Design review of a minibinder against a DUF2294 domain protein

The target is a DUF2294 domain-containing protein from a Syntrophomonadaceae bacterium, and the sequence used here may be one domain of it.

Target sequence: MRVKIEGEISRAMTKYYREMLGKGPEETKVYIIEDMVLVRFRGILTRKEQQLVRTQRGCELVKEMRQVLRDSNIDEEERIIMDCTGFQVISSHCDLSTKTGEMVLIFIMDQNVGRIFSGKSCGKEMVISRHPL

The site lies on the target's helices and mixes hydrophobic side chains with charged and polar ones. The binder is a helical miniprotein of 83 residues.

Starting binder: MSKEIKIEFVDQLVDIIIFYVNGNTDEADKYFEKVFKDLRKKVDDKNKKELDDLKKQYEIARRIGADKAITVLLKILEFVTQN

Folding the sequences together gives this model.
Amino acid sequence: MRVKIEGEISRAMTKYYREMLGKGPEETKVYIIEDMVLVRFRGILTRKEQQLVRTQRGCELVKEMRQVLRDSNIDEEERIIMDCTGFQVISSHCDLSTKTGEMVLIFIMDQNVGRIFSGKSCGKEMVISRHPL
Amino acid sequence: MSKEIKIEFVDQLVDIIIFYVNGNTDEADKYFEKVFKDLRKKVDDKNKKELDDLKKQYEIARRIGADKAITVLLKILEFVTQN
């Protein structure tokens, strides 16, 4: 179950960023660890951003532009995580590396979703809600 | 605005920022006027006052310098994502 949910999140987040930026990441990896959902993007910088990061000022601008976009759209990112997992997001955290073109998102969940989605513990005896009411 | 239209304006605003970074200030301002005109047509009437205020801020900021102009362009980018 965990691997299936990680795959769902990976596809949804890749699609989300492709639609928002006109270009998706080259690679998206998702890890569900305890109460955390970690999303790691590689190749996340657009061609225009790659041009900007050749200077220190351009790196600062790319980080600022990305922060504005994330702050404006944080509810949608958290909605994606809630829809895929069925649990609530308590907080989200992000860091972009202009050196490597990598970006990491961490979502802190209201439950230990890593344990819930383990193949043995969440089988027939657990109810997993994908749509919190 | 539709999500596709918002993405187009975000891309255009990034192009204006790149013009300023490269020192192409005349190109930046010329393209800003085109983008702003198109954006204003797509914004709901209730939000046009906020957008017009941002243009006033931009006009003041560009006379101060490229960094100040970029700061206002980031505010307009935020406006586009929210509306």
């Amino acid at each position: 179950m965990r691997v299936k949910i990680e795959g769902e999140i990976s596809r949804a987040m890749t699609k989300y960023y492709r639609e928002m930026l006109g270009k998706g990441p080259e690679e998206t990896k998702v890890y569900i660890i305890e109460d955390m959902v970690l999303v790691r993007f590689r190749g996340i910088l657009t061609r225009k951003e790659q041009q900007l990061v050749r200077t220190q000022r351009g790196c600062e601008l790319v980080k600022e532009m990305r922060q504005v976009l994330r702050d404006s759209n944080i509810d949608e990112e958290e909605r994606i995580i809630m829809d895929c997992t069925g649990f609530q997001v308590i907080s989200s955290h992000c860091d972009l590396s202009t050196k490597t073109g990598e970006m990491v998102l961490i979502f802190i969940m209201d439950q230990n979703v890593g344990r819930i989605f383990s193949g043995k513990s969440c089988g027939k005896e657990m109810v997993i809600s994908r749509h919190p009411l | 605005m539709s999500k596709e239209i918002k993405i187009e304006f975000v891309d255009q605003l990034v192009d204006i920022i790149i013009f300023y970074v490269n020192g192409n200030t005349d190109e930046a301002d010329k393209y800003f006027e085109k983008v702003f005109k198109d954006l204003r047509k797509k914004v709901d009437d209730k939000n046009k006052k906020e957008l017009d205020d941002l243009k006033k801020q931009y006009e003041i900021a560009r006379r101060i310098g490229a960094d100040k102009a970029i700061t206002v362009l980031l505010k307009i980018l935020e406006f586009v994502t929210q509306n």

In the starting complex, binder helix 1 lies against target M20, K48, L52, M65 and L69, while helix 4 meets target R57, L61, M65, V68 and S72. All structures and binding outcomes here are computed predictions, with nothing measured at the bench. Each design alters the best binder so far, called the parent.

The first design makes T81A in helix 4, where the threonine rests against target S72. Against the target, the T81A form is predicted to perform better than the parent. The alanine only grazes target L69, S72 and N73, but binder L77 gains contact with target M65. A smaller side chain may let the helix settle more favorably. T81A is carried forward.

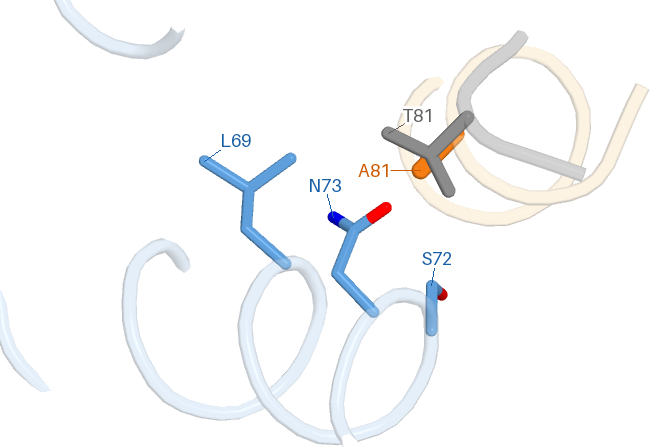
T81A beside target L69, S72 and N73, with the old side chain in gray, the new one in orange and target residues in blue. In every panel, a dashed line is a polar contact in that particular model; some don't hold up in repeat predictions, and the text doesn't count them.

Next door, Q82E replaces a glutamine that just brushes target S72. With Q82E in the binder, predicted affinity holds. The glutamate is equally peripheral, and binder L77 loses contact with target L69 at no evident cost. The parent keeps Q82.

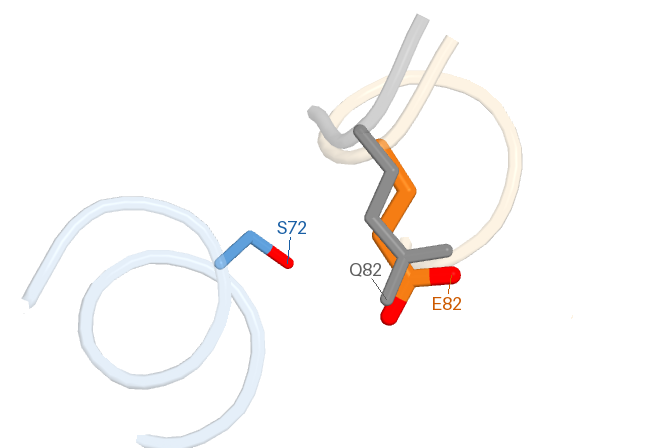
Q82E beside target S72.

L77M changes a helix 4 leucine that lies against target M65 and L69. The predicted consequence is stronger binding. Methionine touches the same residues, so the contacts alone do not explain the gain, though its longer, unbranched chain may fit this hydrophobic patch more closely. L77M joins T81A in the parent.

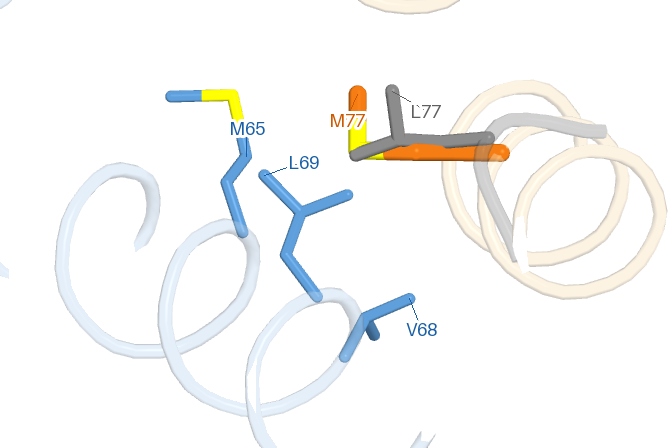
L77M with target M65, V68 and L69.

E4I replaces a helix 1 glutamate that has no stable contact with the target. The modelled complex is likely no different in strength from the parent's. Isoleucine finds no partner either, and the change is not kept.

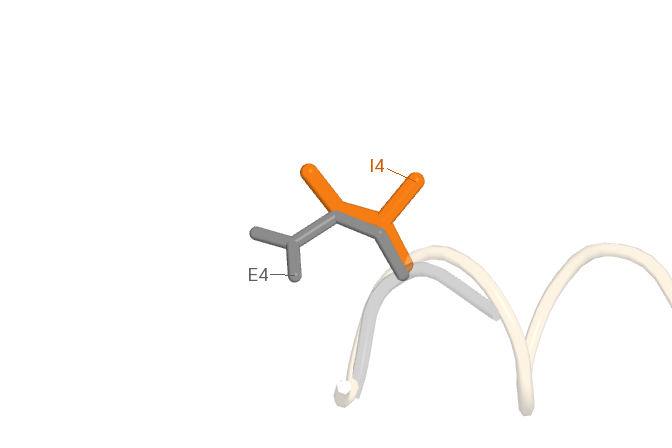
E4I, with no target residue near enough to draw.

M77I puts a branched side chain in place of the methionine that meets target M65 and L69. This form is predicted to perform far worse than the parent. Isoleucine keeps target L69 but loses M65, which binder V14 now touches. Since leucine and methionine both reach M65, branching right beside the backbone probably gives the wrong shape, even though the side chain is still hydrophobic. The parent keeps M77.

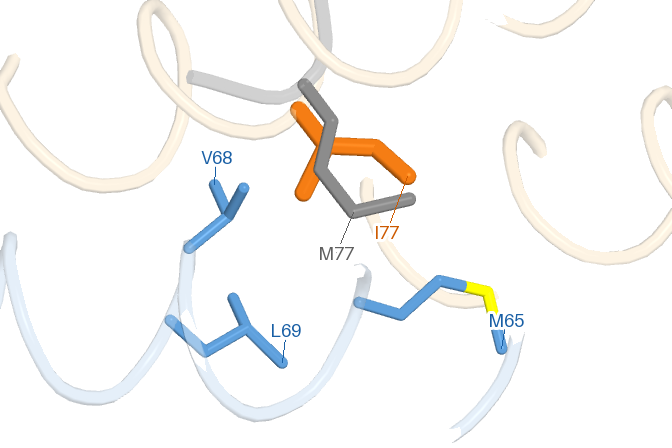
M77I with target M65, V68 and L69.

M77R swaps the same methionine, against target M65 and L69, for arginine. With this change, predicted affinity falls sharply. The binder cannot be placed reliably, so there are no new contacts to read. Arginine has the length, but its charge is presumably costly on a hydrophobic patch. The change is dropped.

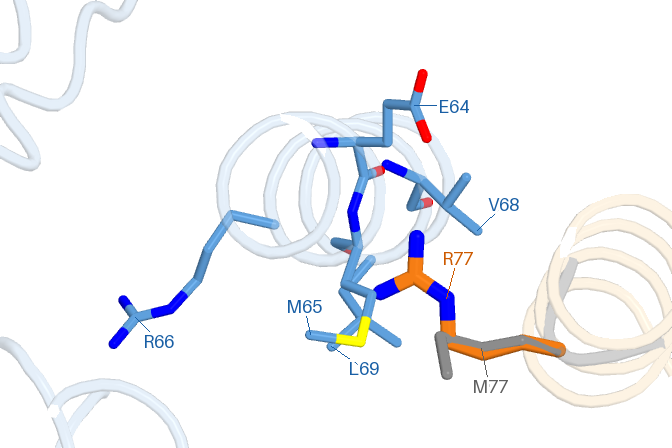
M77R laid onto the parent's pose, with target E64, M65, R66, V68 and L69.

One helical turn away, L74E replaces a leucine that sits against target E64 and M65. The computed consequence is greatly weakened binding. No dependable bound arrangement emerges. A likely reason is that glutamate removes a nonpolar contact while bringing negative charge up to target E64. The parent keeps L74.

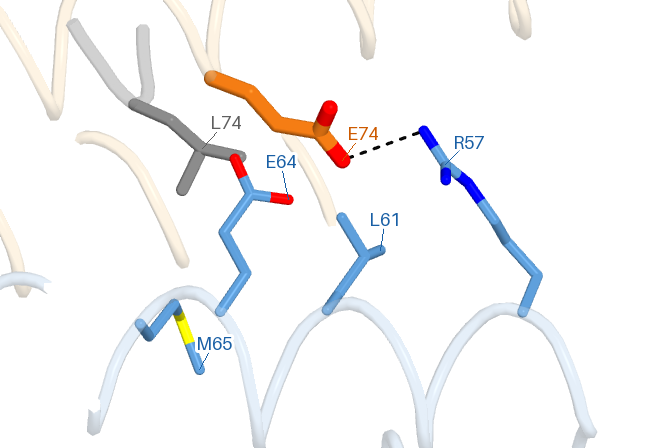
L74E with target R57, L61, E64 and M65.

I17Y+A81Y enlarges two residues with only glancing contacts: I17 in helix 1, near target L61 and M65, and A81, near target L69 and S72. The modelled complex is likely looser than the parent's. Binder Y17 now presses on target L61 and M65, and Y81 on target V68, L69 and S72. Binder D11, V14 and I18 also gain packing against target K48, M65 and Q51 respectively, but binder V10 and M77 both lose target L69. The rings may displace the binder from contacts that matter more than those they add. Neither change can be blamed alone, and neither is kept.

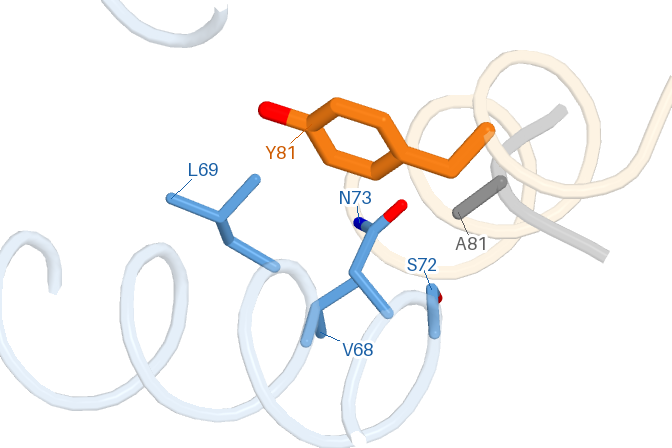
A81Y with target V68, L69, S72 and N73.

L74Y puts an aromatic ring where leucine meets target E64 and M65. Against the target, this form is expected to perform far worse than the parent. Its position on the target is uncertain, but tyrosine is plausibly too bulky for the space the leucine fills. L74 stays.

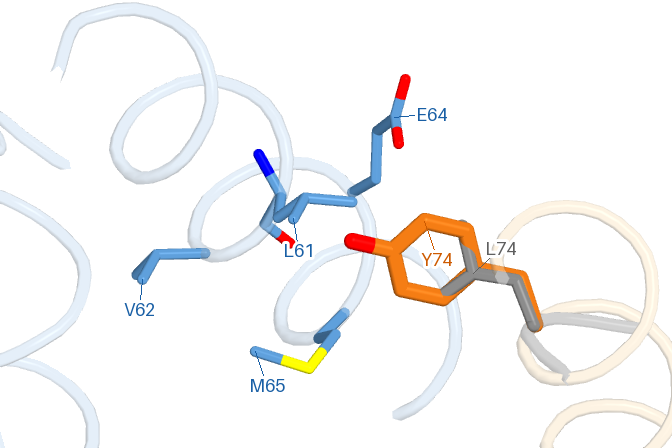
L74Y laid onto the parent's pose, with target L61, V62, E64 and M65.

I7V+D67E shortens a helix 1 isoleucine that touches target M20 and lengthens a helix 4 aspartate that forms a salt bridge with target R57. With both in the binder, predicted affinity rises. Each new residue keeps its predecessor's partner. Glutamate may reach the arginine more comfortably, or valine may fit the methionine better, but their contributions cannot be separated. Both changes enter the parent, alongside L77M and T81A.

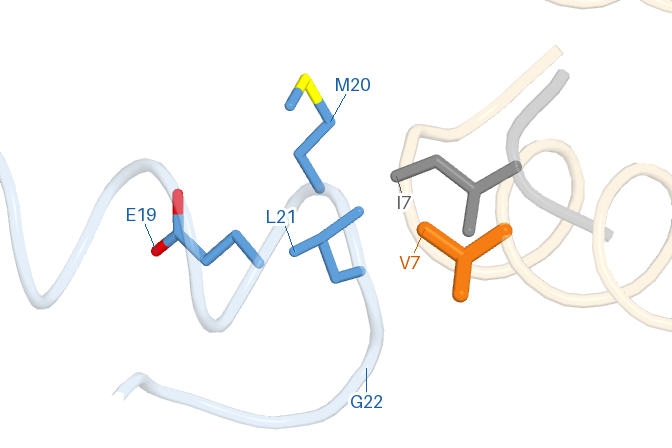
I7V with target E19, M20, L21 and G22.

E67R reverses the charge of the glutamate paired with target R57. The predicted result is much weaker binding. The salt bridge gives way to two positive side chains close together. Lost attraction and added repulsion probably explain the drop, consistent with both aspartate and glutamate serving here. The parent keeps E67.

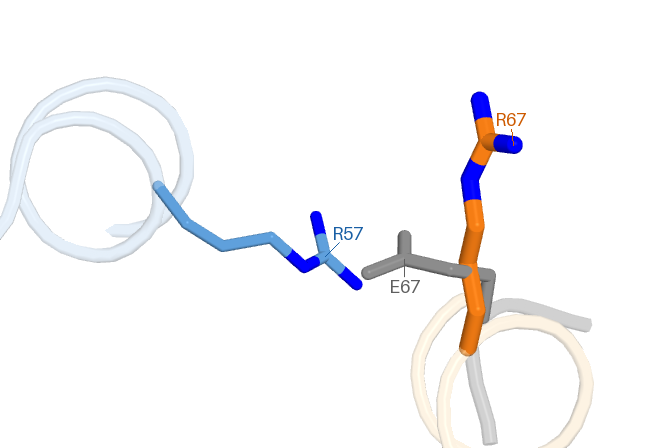
E67R beside target R57.

F19Y adds a hydroxyl to a helix 1 phenylalanine that makes no lasting target contact. The modelled complex is likely about as tight as the parent's. The tyrosine also stays out of the interface, although its neighbor I18 is part of it. The change is not adopted.

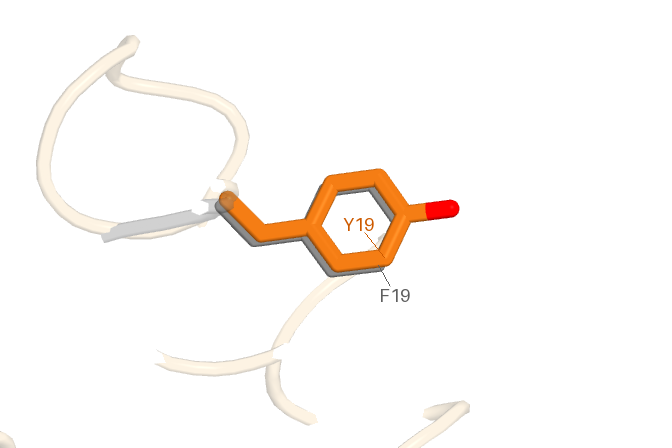
F19Y, with no target residue within drawing range.

N24E places an acid at a loop position that does not engage the target. This form is predicted to perform on a par with the parent. The glutamate picks up no steady partner, which probably explains why its charge matters little. The parent is unchanged.

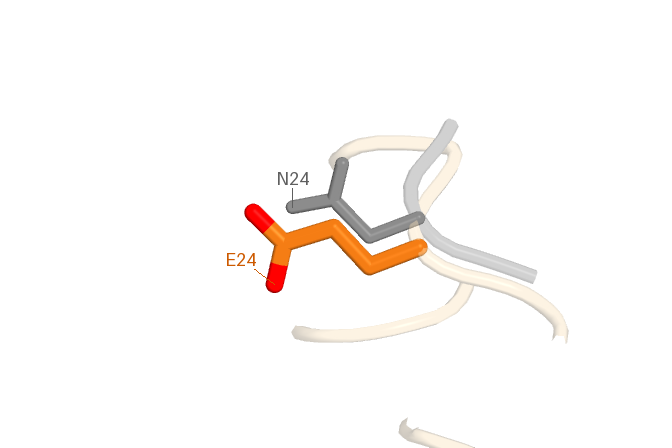
N24E, with no target residue close enough to show.

E27K reverses a charge in helix 2, where the glutamate has no regular target contact. With E27K in place, computed affinity holds. The lysine has none either, so the contrast with E67R suggests that a charge matters mainly when it faces a partner. E27K is set aside.

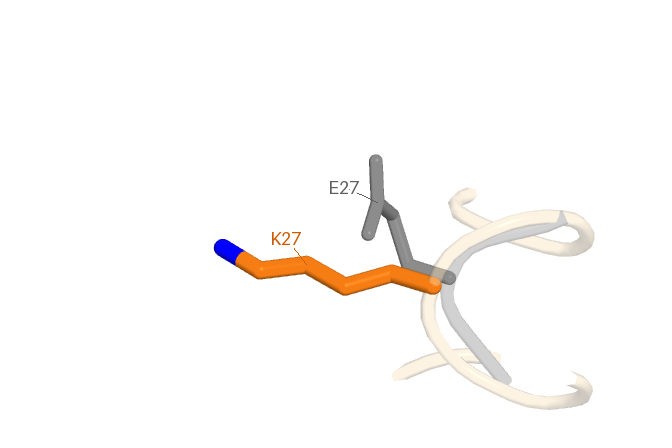
E27K, with no target residue near enough to appear.

E59D shortens a helix 3 glutamate that lies outside the interface. The expected consequence is preserved binding. Aspartate retains the charge and likewise makes no stable target contact. The parent keeps E59.

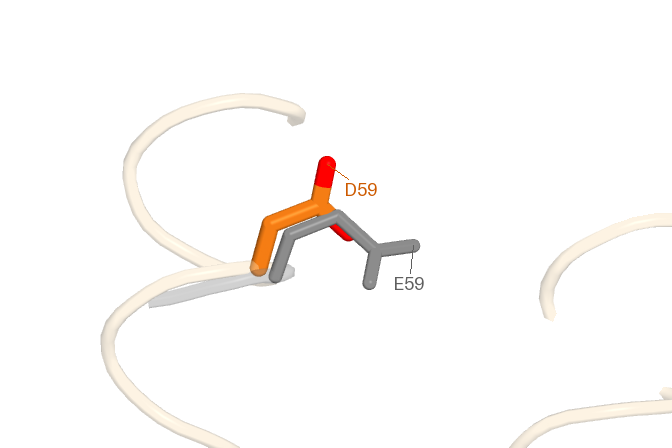
E59D, with no target residue close enough to draw.

E78Q neutralizes a helix 4 glutamate that leans on target V68. The modelled complex is likely no tighter or looser than the parent's. Glutamine makes the same contact, suggesting that the body of the side chain matters more here than its charge. The change is not carried forward.

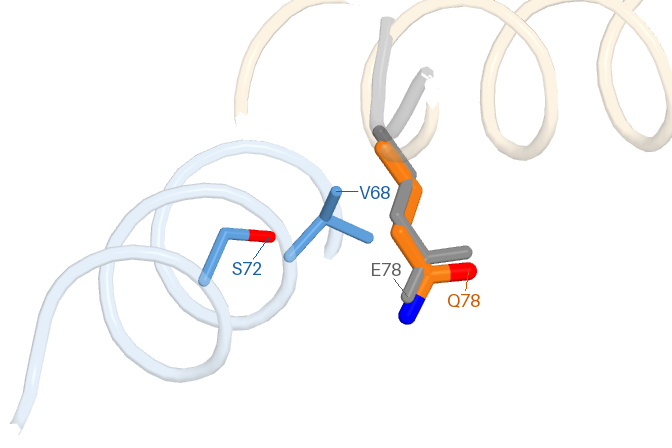
E78Q with target V68 and S72.

L74Y returns, now on the parent that includes I7V+D67E, where the leucine still touches target E64 and M65. This form is predicted to perform far worse than the parent. Again no reliable pose is found, so the changes elsewhere apparently make no room for the ring. It is dropped.

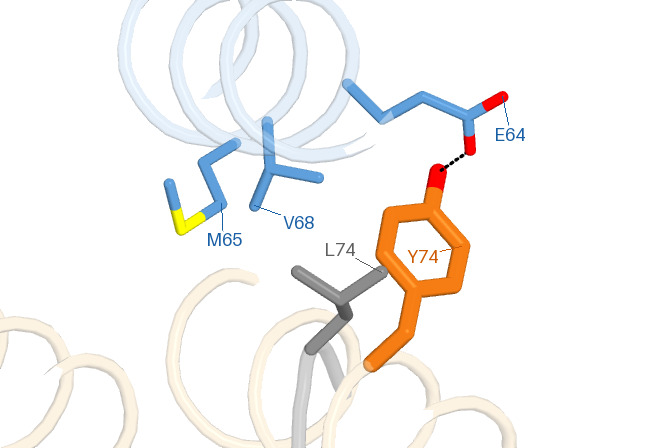
L74Y with target E64, M65 and V68.

L74V puts a smaller aliphatic residue at the same contact with target E64 and M65. With L74V in the binder, predicted affinity holds. Valine stays against target E64 but no longer reaches M65, which suggests that a compact nonpolar side chain is enough here. The parent retains leucine.

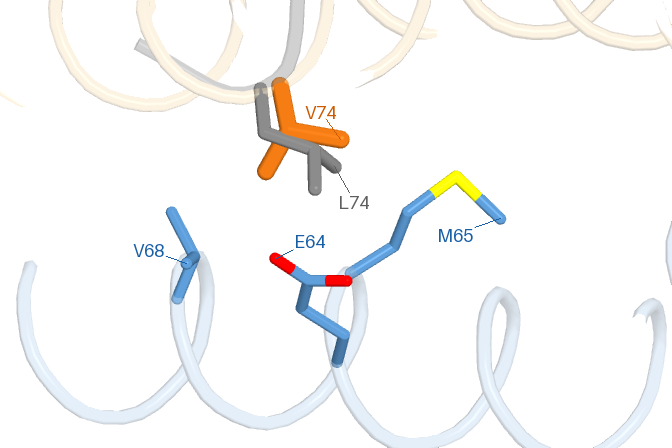
L74V with target E64, M65 and V68.

L74D replaces that leucine, against target E64 and M65, with a short acid. The predicted consequence is severely weakened binding, and the binder has no trustworthy placement. Aspartate is close to valine in size, so the likely problem is negative charge beside target E64, as with glutamate. The change is not kept.

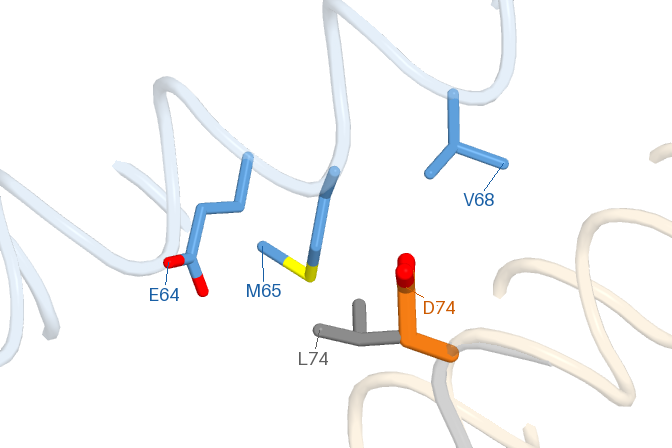
L74D laid onto the parent's pose, with target E64, M65 and V68.

The best design overall is I7V+D67E+L77M+T81A. It is predicted to bind far better than the starting binder, and its interface is modelled with confidence.

Final binder: MSKEIKVEFVDQLVDIIIFYVNGNTDEADKYFEKVFKDLRKKVDDKNKKELDDLKKQYEIARRIGAEKAITVLLKIMEFVAQN

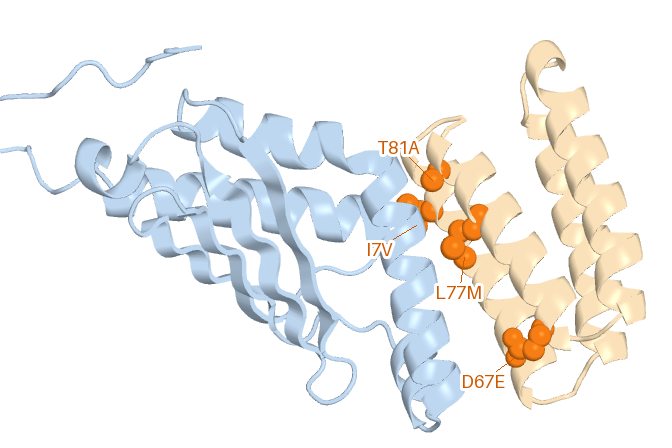
The whole final complex, with the target in pale blue, the binder in pale orange and the side chains changed by I7V+D67E+L77M+T81A as orange spheres.

The predictions favor a binder that lays two helices across this site, with aliphatic packing supported by complementary charges. On helix 1, V7 meets target M20, V10 meets target L69 and I17 meets target M65, while V14, I18 and V21 together cover target K48 and L52. Binder D11 and D15 form salt bridges with target K48, and binder K3 with target E19 and E76. None of these positions is changed on its own, so their importance is inferred from the modelled structure.

The evidence is firmer on helix 4, where I70 rests on target L61 amid positions that are tested directly. The predictions favor an acid at binder position 67 facing target R57, a compact aliphatic residue such as leucine or valine at 74, methionine at 77 against target M65 and L69, and alanine over threonine at 81. Position 78 accepts glutamate or glutamine against target V68, and the changes tried at binder positions 4, 19, 24, 27, 59 and 82 make little predicted difference. The choices to avoid, on these predictions, are a positive charge at 67, an acid or tyrosine at 74, isoleucine or arginine at 77, and tyrosines at 17 and 81 together.